Q: The target is uridine-cytidine kinase B from Dictyostelium discoideum: MKYMENNNTSHSKHPFIIGVTGGTASGKTTVCDEIMKRLENKRIAIICLDSFYRPLSKEDRETVASYNFDHPDAFDWSLVENALRDLKDGKDIEIPTYCFKSHSRLEETVGLGDVDVILFEGILSFYTQSLREQMDIKIFVDTDSDTRLSRRVMRDIAERGRSLEGVLYQYEKFVKPAFDDYILPTKKHADVIIPRGADNVVAIDLIVQHISSKLSEKESFRKSQGQLNVNGGSNTASSVNHA

The starting design is a 73-residue minibinder: GEKYVLILDIDGKDHKFYRKGENTLISRIDEKNYYLLDLEEGILNVYVGNEPQLTFLFSEEESEEVKRVVAQN

The two are predicted to dock like this:
């Protein structure tokens, strides 16, 4: 048996955690992909909240068309919070896998560890205070509701085998009300708001610059007020009221 | 001579902000590229090519600090 741990010292390094949220089909995943492409020389993982759906009960599986997958109760919060905490502590984790066609958690898991940056994305990524407290940057993708509906219809028909009538029923009954009641109110927790997701190349470039600045500060242990370093210029500023 | 009322460090660079309106400050890079700070809402809008591209939200603590500094100048 080969022993390899003694060749390395544990770094007291905490992964940089970027939370990304927004309504269904807002472009959250595309924003994450674009950020990952531009953060060169970093080991980056994207973790989707959708992987952490609770297994459905027997009754819920029998009436799955009536199940609200957009409600906070649909998610296994302790599992996702433990997973992020373990990654933050430098531990390997196992991420559950979920089948959207069967609406079930699969037996397989995906192993994850040894990352510099975590992109945690989902419709309710900012829902719990425990998750928000672990995040270094919180991004809200603020795509108009008509654009999101159009994208969701196309995706669900083309990729998930759904009927148009079924998609619209789910949207009106569950998706729109959950957005209004649970997702949109979390926008106030964001540090950064972007329109239109990945279609806004300028916004993506600005966000990557901001992330890079924050990463540099954290790695150097220097305090930075990145977005805000308030200085009244006591040595150089005059009050506007002077004029 | 215009006088700035606030300096913000945005991603490692200092930006001087000048009063543009009662609750609005501006830091201009050039004709089409600038920052607009809304003191009441506690937001910083980034303009590139005269289009709003990104919004930074201040925390309540940051907003209070910014307002205090502006009021002193």

How does it sit on the target?

A: Every structure and binding effect here is predicted; none is measured. Positions up to 73 below are the binder's, and higher numbers are the target's. The binder's sixth strand pairs with a target strand, with backbone hydrogen bonds from Thr55 to Ile193 and from Leu57 to Asp191. Leu54 nestles among target Val192, Ile194, Leu206 and Ile207, while Phe56 lies against Val192 and His210. On either side, Gln53 hydrogen-bonds to Asn200, and loop residue Asp11 to His210. This design is our first reference.

Q: What do Asp9Tyr, Val46Arg and Thr55Met do together?

A: Asp9, on the first strand, has no stable contact; Val46, on the fifth, touches target Leu206; Thr55 pairs with Ile193. The variant is predicted to impair binding severely. No reliable pose emerges, so a penalty for placing charge beside nonpolar Leu206 is only a guess.

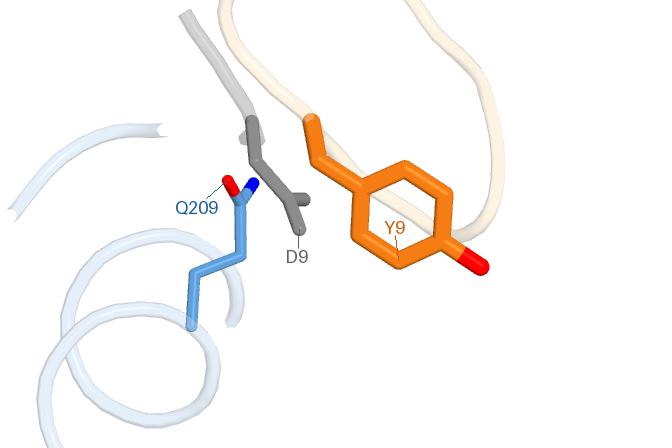
Asp9Tyr near target Gln209, with the old binder overlaid on the new pose, the old side chain gray, the new orange and the target blue. Each close-up shows one of several predicted models, with close polar atoms joined by dashes; the discussion ignores those that don't recur across predictions.

Q: What about Leu8Ala, Asp9Leu, Val48Phe and Glu65Lys?

A: Only Val48 has a steady partner, target Val202. This is a poorer predicted binder. Phe48 moves onto Leu206, and the other three reach the target's C-terminal tail. Leu54 loses Ile194 and Gln53 loses a hydrogen bond to Asn200, which may outweigh those gains.

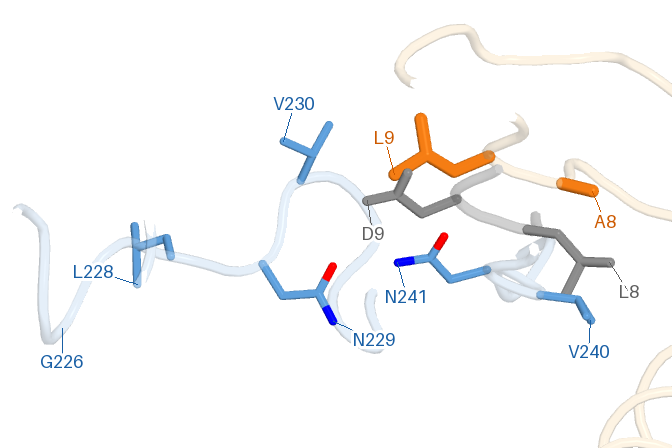
Asp9Leu and Leu8Ala, with target Leu228, Val240 and Asn241.

Q: And Val69Ile alone?

A: Val69 sits in the binder's helix without a lasting target contact. The mutation is predicted to be harmless, with no real gain, so the reference stays. Ile69 meets target Ser239 as the pose shifts, a tail contact apparently worth little.

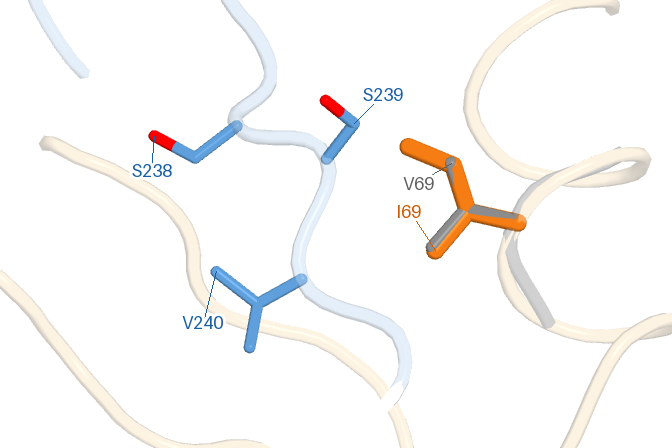
Val69Ile in overlay, with target Ser238, Ser239 and Val240.

Q: How do Asp9Tyr, Ile10Ala and Glu62Trp fare?

A: None of the original residues consistently touches the target. The combination is predicted to be very harmful, and its placement is uncertain. Contacts cannot explain this, though trimming Ile10 might weaken the binder's own fold.

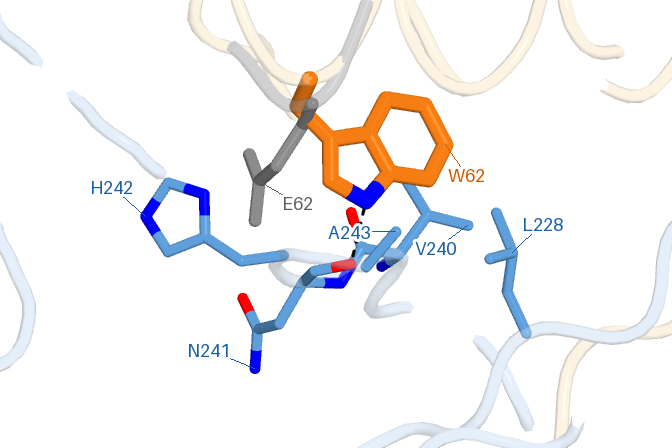
Glu62Trp in overlay, with target Leu228 and Val240 through Ala243.

Q: What happens with Asp9His, Thr55Tyr, Leu57Lys and Asn73Thr?

A: Thr55 and Leu57 make the strand pairing, with Leu57 also resting on target Ile193; the others lack partners. The set is predicted to impair binding. The pairing survives, Tyr55 covers Ile193 and Pro195, Lys57 bonds to the Lys188 backbone, and His9 and Thr73 meet the tail. These added contacts leave the decline unexplained.

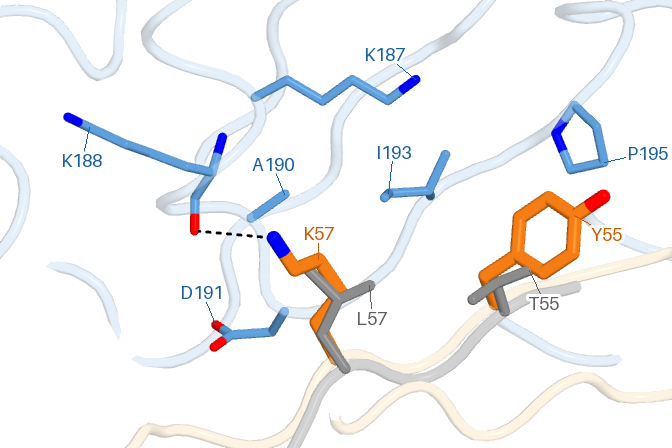
Leu57Lys and Thr55Tyr, with target Lys188, Asp191, Ile193 and Pro195.

Q: And Asp11Leu, Phe56Leu and Asn73Arg?

A: Asp11 and Phe56 both engage target His210, while Asn73 is free. This is a far poorer predicted binder, in a different pose. Leu11 only grazes His210, and Leu56 keeps just Val192. Losing both a hydrogen bond and an aromatic neighbor probably releases the histidine.

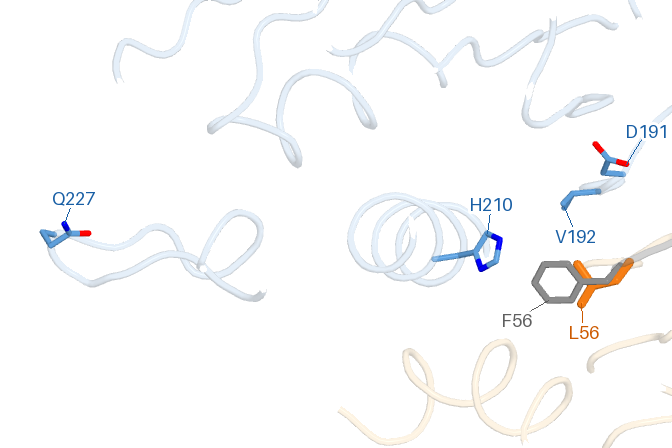
Phe56Leu, with target Asp191, Val192 and His210.

Q: What of Asp11His, Arg19Leu, Gln53Val and Thr55Ile?

A: Asp11, Gln53 and Thr55 bond to target His210, Asn200 and Ile193 respectively; Arg19 has no partner. Together the mutations are predicted to be harmful. His11 still bonds to His210 and Ile55 adds packing against Ile193, but valine cannot make glutamine's side-chain bond to Asn200, a plausible cost.

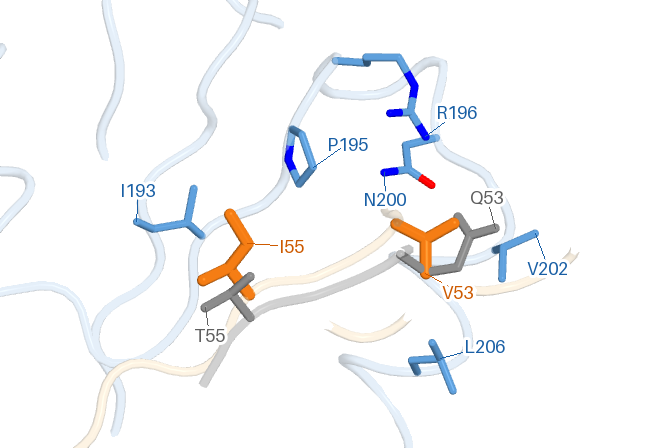
Gln53Val and Thr55Ile, with target Ile193, Asn200 and Val202.

Q: How about Val5Trp, Asp11Ser and Gln53Lys?

A: Val5 makes no regular contact, Asp11 touches target His210 and Ser213, and Gln53 meets Asn200 and Val202. The result is a poorer predicted binder. Trp5 skims the tail and Ser11 loses Ser213. Lys53 gives up the side-chain bond to Asn200 and approaches Arg196, where like charges may repel.

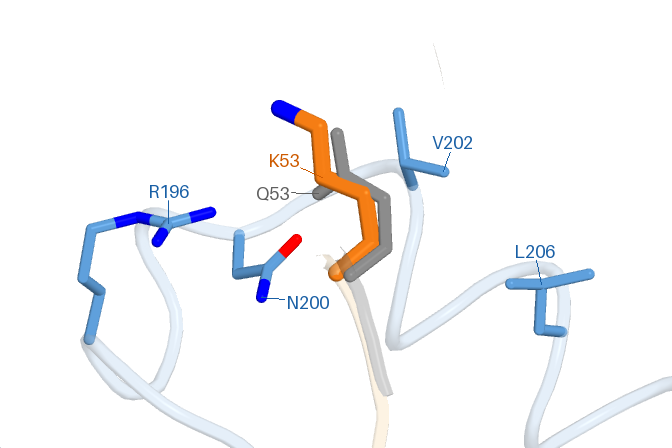
Gln53Lys, with target Arg196, Asn200 and Val202.

Q: What follows from Ile7Val, Asp9Asn, Thr55Ile and Val69Ile?

A: Of these, only Thr55 holds the target, through its backbone. This variant is predicted to improve binding and becomes the reference. Val7 and Asn9 form backbone bonds with target Ser238 and Thr236, Ile69 lies along the tail, and binder Pro52 gains a backbone bond to Arg196. Ile55 adds nonpolar contact with Ile193, which should suit a paired strand, but no single mutation can take the credit.

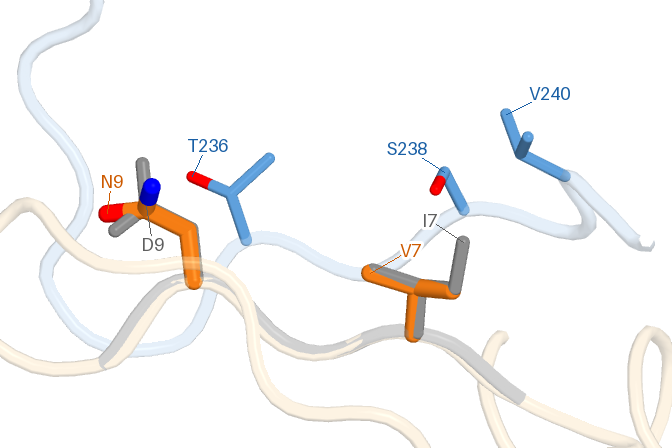
Ile7Val and Asp9Asn in overlay, with target Thr236, Ser238 and Val240.

Q: On that background, what do Gly21Ser, Pro52Leu and Glu62Gln do?

A: Pro52 has its backbone bond to target Arg196, Glu62 brushes Asn235, and Gly21 has no partner. The trio is predicted to be helpful and is carried forward. Leu52 keeps the bond and leans on Pro195, while binder Glu51 gains a salt bridge to Arg196. Ser21 and Gln62 touch little or nothing, so a better-seated sixth strand is the likely reason, though the mutations are not separated.

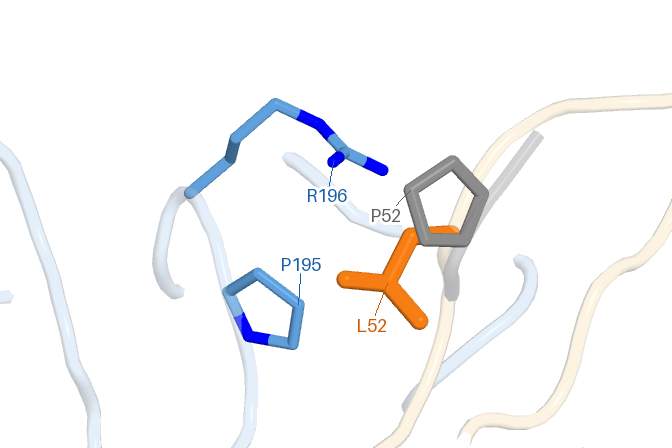
Pro52Leu, with target Pro195 and Arg196.

Q: And Asn45Asp by itself?

A: Asn45, on the fifth strand, has no stable target contact. The mutation is predicted to improve binding slightly and joins the reference. Asp45 finds no partner either, but the pose adjusts, bringing Phe56 to target Ala243 and Gln62 to His242. Any benefit seems indirect.

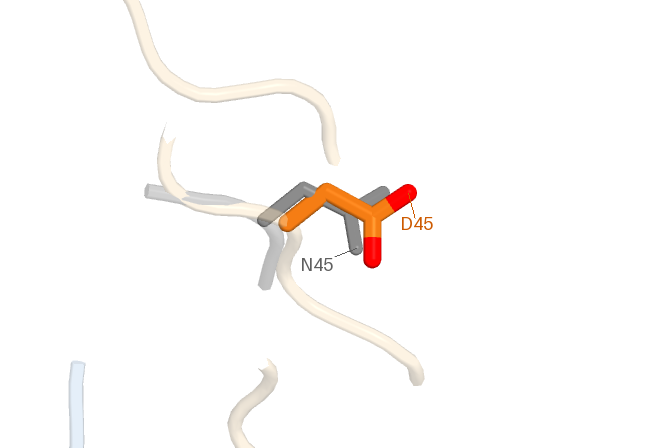
Asn45Asp, with no target residue near enough to draw.

Q: What does Ile55Trp do?

A: Ile55 pairs with target Ile193 and rests against it. Tryptophan is predicted to impair binding greatly. It keeps those contacts and reaches Lys187, but Leu52 loses Pro195 and Leu54 loses Ile194. The bulky ring appears to pry its neighbors out of place.

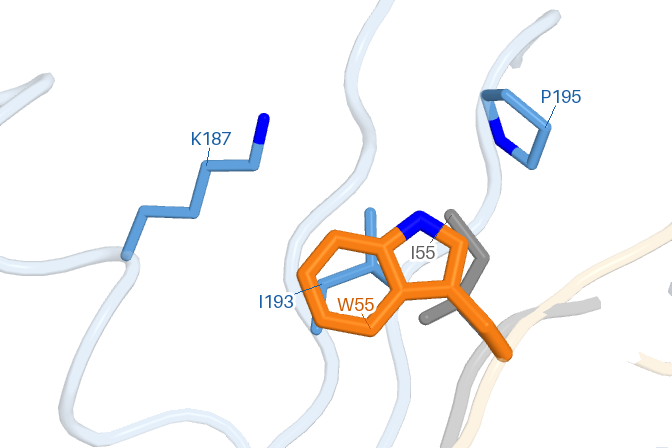
Ile55Trp, with target Lys187, Ile193 and Pro195.

Q: What about Leu52Gln, Gln53Ile, Leu57Ile and Gln62Glu?

A: Leu52 touches target Pro195, Gln53 bonds to Arg196 and Asn200, Leu57 covers Ala190 and Ile193, and Gln62 meets His242. The variant is a poorer predicted binder. Gln52 and Ile57 preserve their contacts, and Glu62 moves to the stretch around Leu228. Ile53 packs more widely but forfeits the side-chain hydrogen bonds, which may matter more; Leu54 also loses Val192.

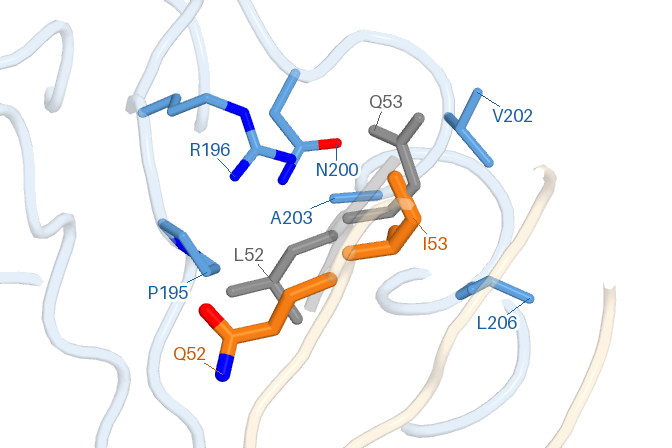
Gln53Ile and Leu52Gln, with target Pro195, Arg196, Asn200 and Val202.

Q: And Asp11Ser, Gln53Tyr, Leu54Val and Phe58Ile?

A: Asp11 and Gln53 supply hydrogen bonds, Leu54 fills the target's hydrophobic patch, and Phe58 has no steady partner. These changes are predicted to be very harmful. Ser11 retains His210, but Val54 reaches only Ala203 and Leu206, Tyr53 lacks glutamine's side-chain bonds, and the Glu51 salt bridge disappears. An underfilled patch probably compounds the polar losses.

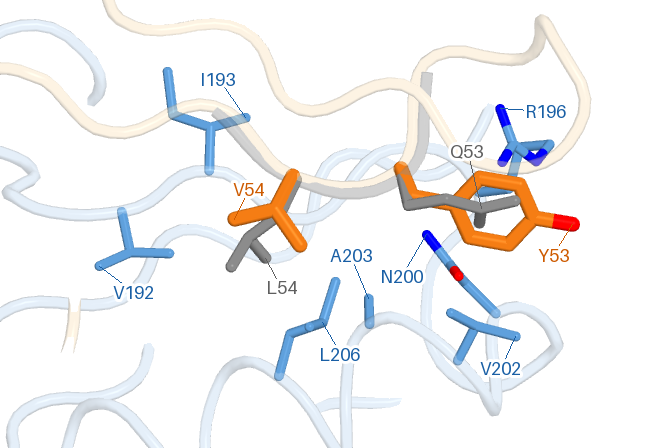
Leu54Val and Gln53Tyr, with target Val192, Asn200, Ala203 and Leu206.

Q: How do Leu8Val, Asn9Thr, Phe56Gln and Val66Met turn out?

A: Leu8 and Asn9 touch target Val240 and Asn241, Phe56 spans Val192, His210 and Ala243, and Val66 has no partner. They give a much poorer predicted binder. Positions 8 and 9 disengage, Gln56 merely skims Asp191 and Val192, and Leu54 loses Ile194. A flexible polar side chain seems unable to replace the ring's broad surface.

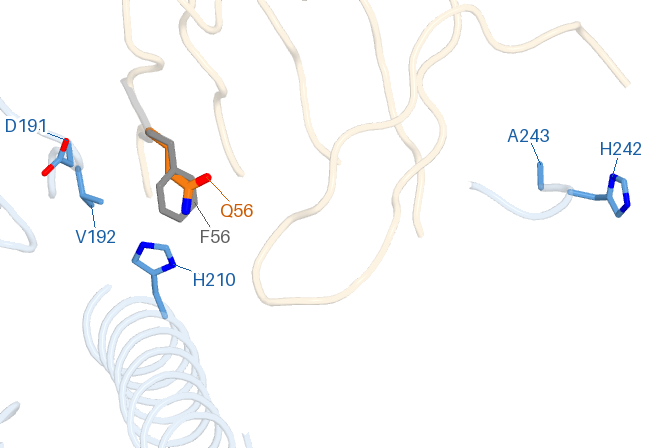
Phe56Gln, with target Asp191, Val192, His210 and Ala243.

Q: What comes of Leu8Val, Asn9Leu, Asp11Tyr and Glu65His?

A: The first two positions touch the tail, Asp11 bonds to target His210, and Glu65 is uninvolved. The set is predicted to impair binding sharply. Those tail contacts vanish, and Tyr11 bonds to the Leu206 backbone instead. Phe56 loses His210, suggesting that the larger residue at 11 disturbs this corner.

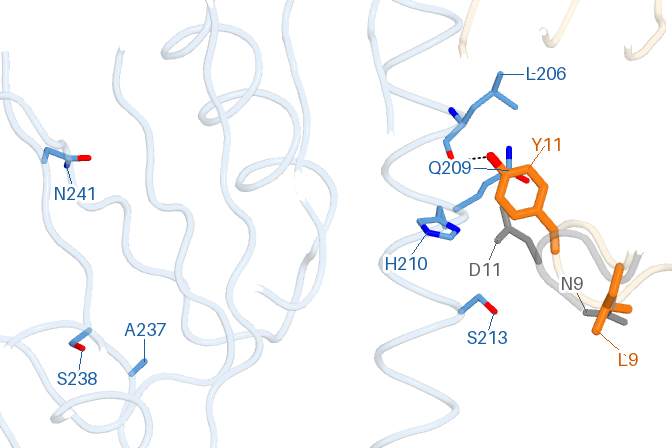
Asp11Tyr and Asn9Leu, with target Leu206, His210, Ser213 and Asn241.

Q: And Val7Ile, Asp11Val and Leu57Gly?

A: Val7 touches target Ala237, Asp11 holds His210, and Leu57 covers Ala190 and Ile193. This variant is predicted to be strongly harmful. Ile7 moves to Asn241, Val11 touches only Gln209, and Gly57 keeps just the backbone pairing. The missing hydrogen bond and lost leucine packing could both contribute, as could glycine's flexibility in a strand.

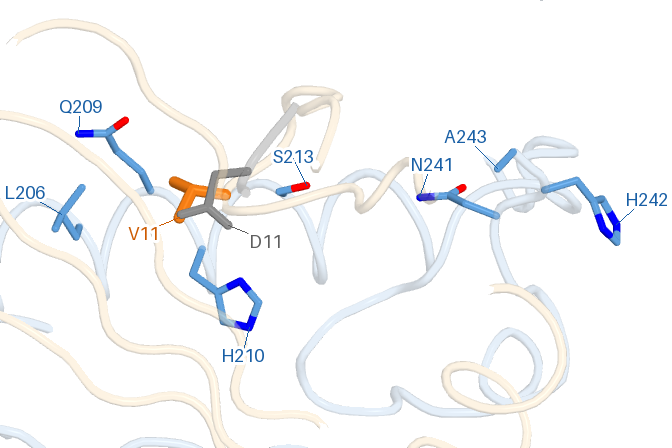
Asp11Val, with target Gln209, His210 and Ser213.

Q: What about Asn9Tyr, Asp11Phe and Val46Trp?

A: Asn9 meets target Asn241, Asp11 bonds to His210, and Val46 now only grazes Leu206. The outcome is a far poorer predicted binder. Tyr9 pairs with Val230, and Phe11 and Trp46 both press on Leu206. The His210 bond goes and Leu54 loses Val192 and Ile194, so the added bulk may displace the central strand.

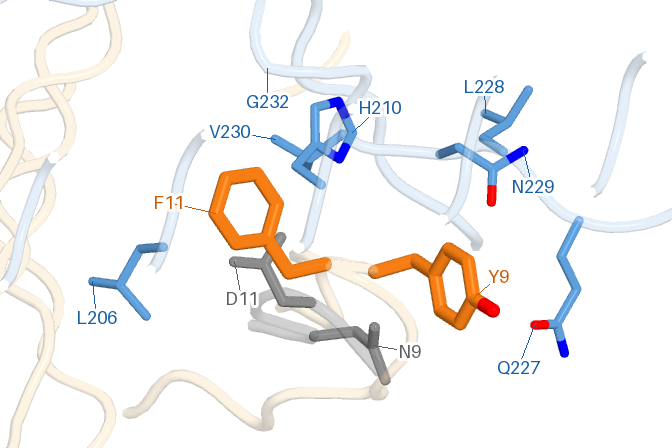
Asn9Tyr and Asp11Phe, with target Leu206, His210, Leu228 and Val230.

Q: What does Ile69Thr do?

A: In the current reference, Ile69 has no persistent target contact. The mutation is predicted to leave binding about unchanged and is not kept. Thr69 touches target Ala237 while other tail contacts come and go, suggesting that these are largely interchangeable.

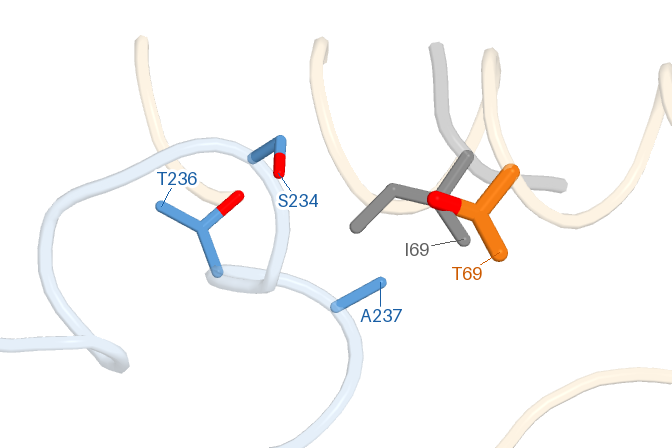
Ile69Thr, with target Ser234, Thr236 and Ala237.

Q: Which design is best overall?

A: It is the reference carrying Ile7Val, Asp9Asn, Gly21Ser, Asn45Asp, Pro52Leu, Thr55Ile, Glu62Gln and Val69Ile: GEKYVLVLNIDGKDHKFYRKSENTLISRIDEKNYYLLDLEEGILDVYVGNELQLIFLFSEEQSEEVKRIVAQN

It is a far better predicted binder than the start, with a confidently modelled interface.

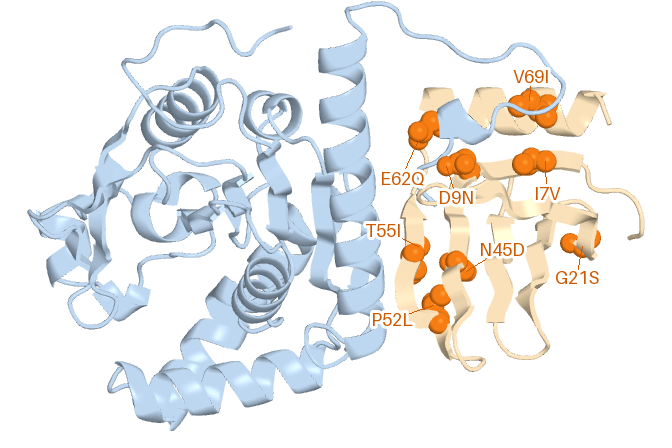
The whole final complex, with the target pale blue, the binder pale orange and side chains that differ from the start as orange spheres.

Q: What does this target want from a binder?

A: The predictions favor a strand paired with target Asp191 and Ile193, carrying well-fitted nonpolar side chains: leucine at 54 for the hydrophobic patch, isoleucine at 55, phenylalanine at 56 against Val192 and His210, and leucines at 52 and 57. Around it they favor polar partners: Asp11 for target His210, Gln53 for Asn200 and Arg196, and Glu51 for Arg196. Most of these preferences are inferred from combined mutations.

They disfavor tryptophan at 55 most directly, and also variants that shrink 54, 56 or 57 or replace the polar residues at 11 and 53. Extra contacts with the target's tail vary from pose to pose and do not appear to compensate for unseating the central strand.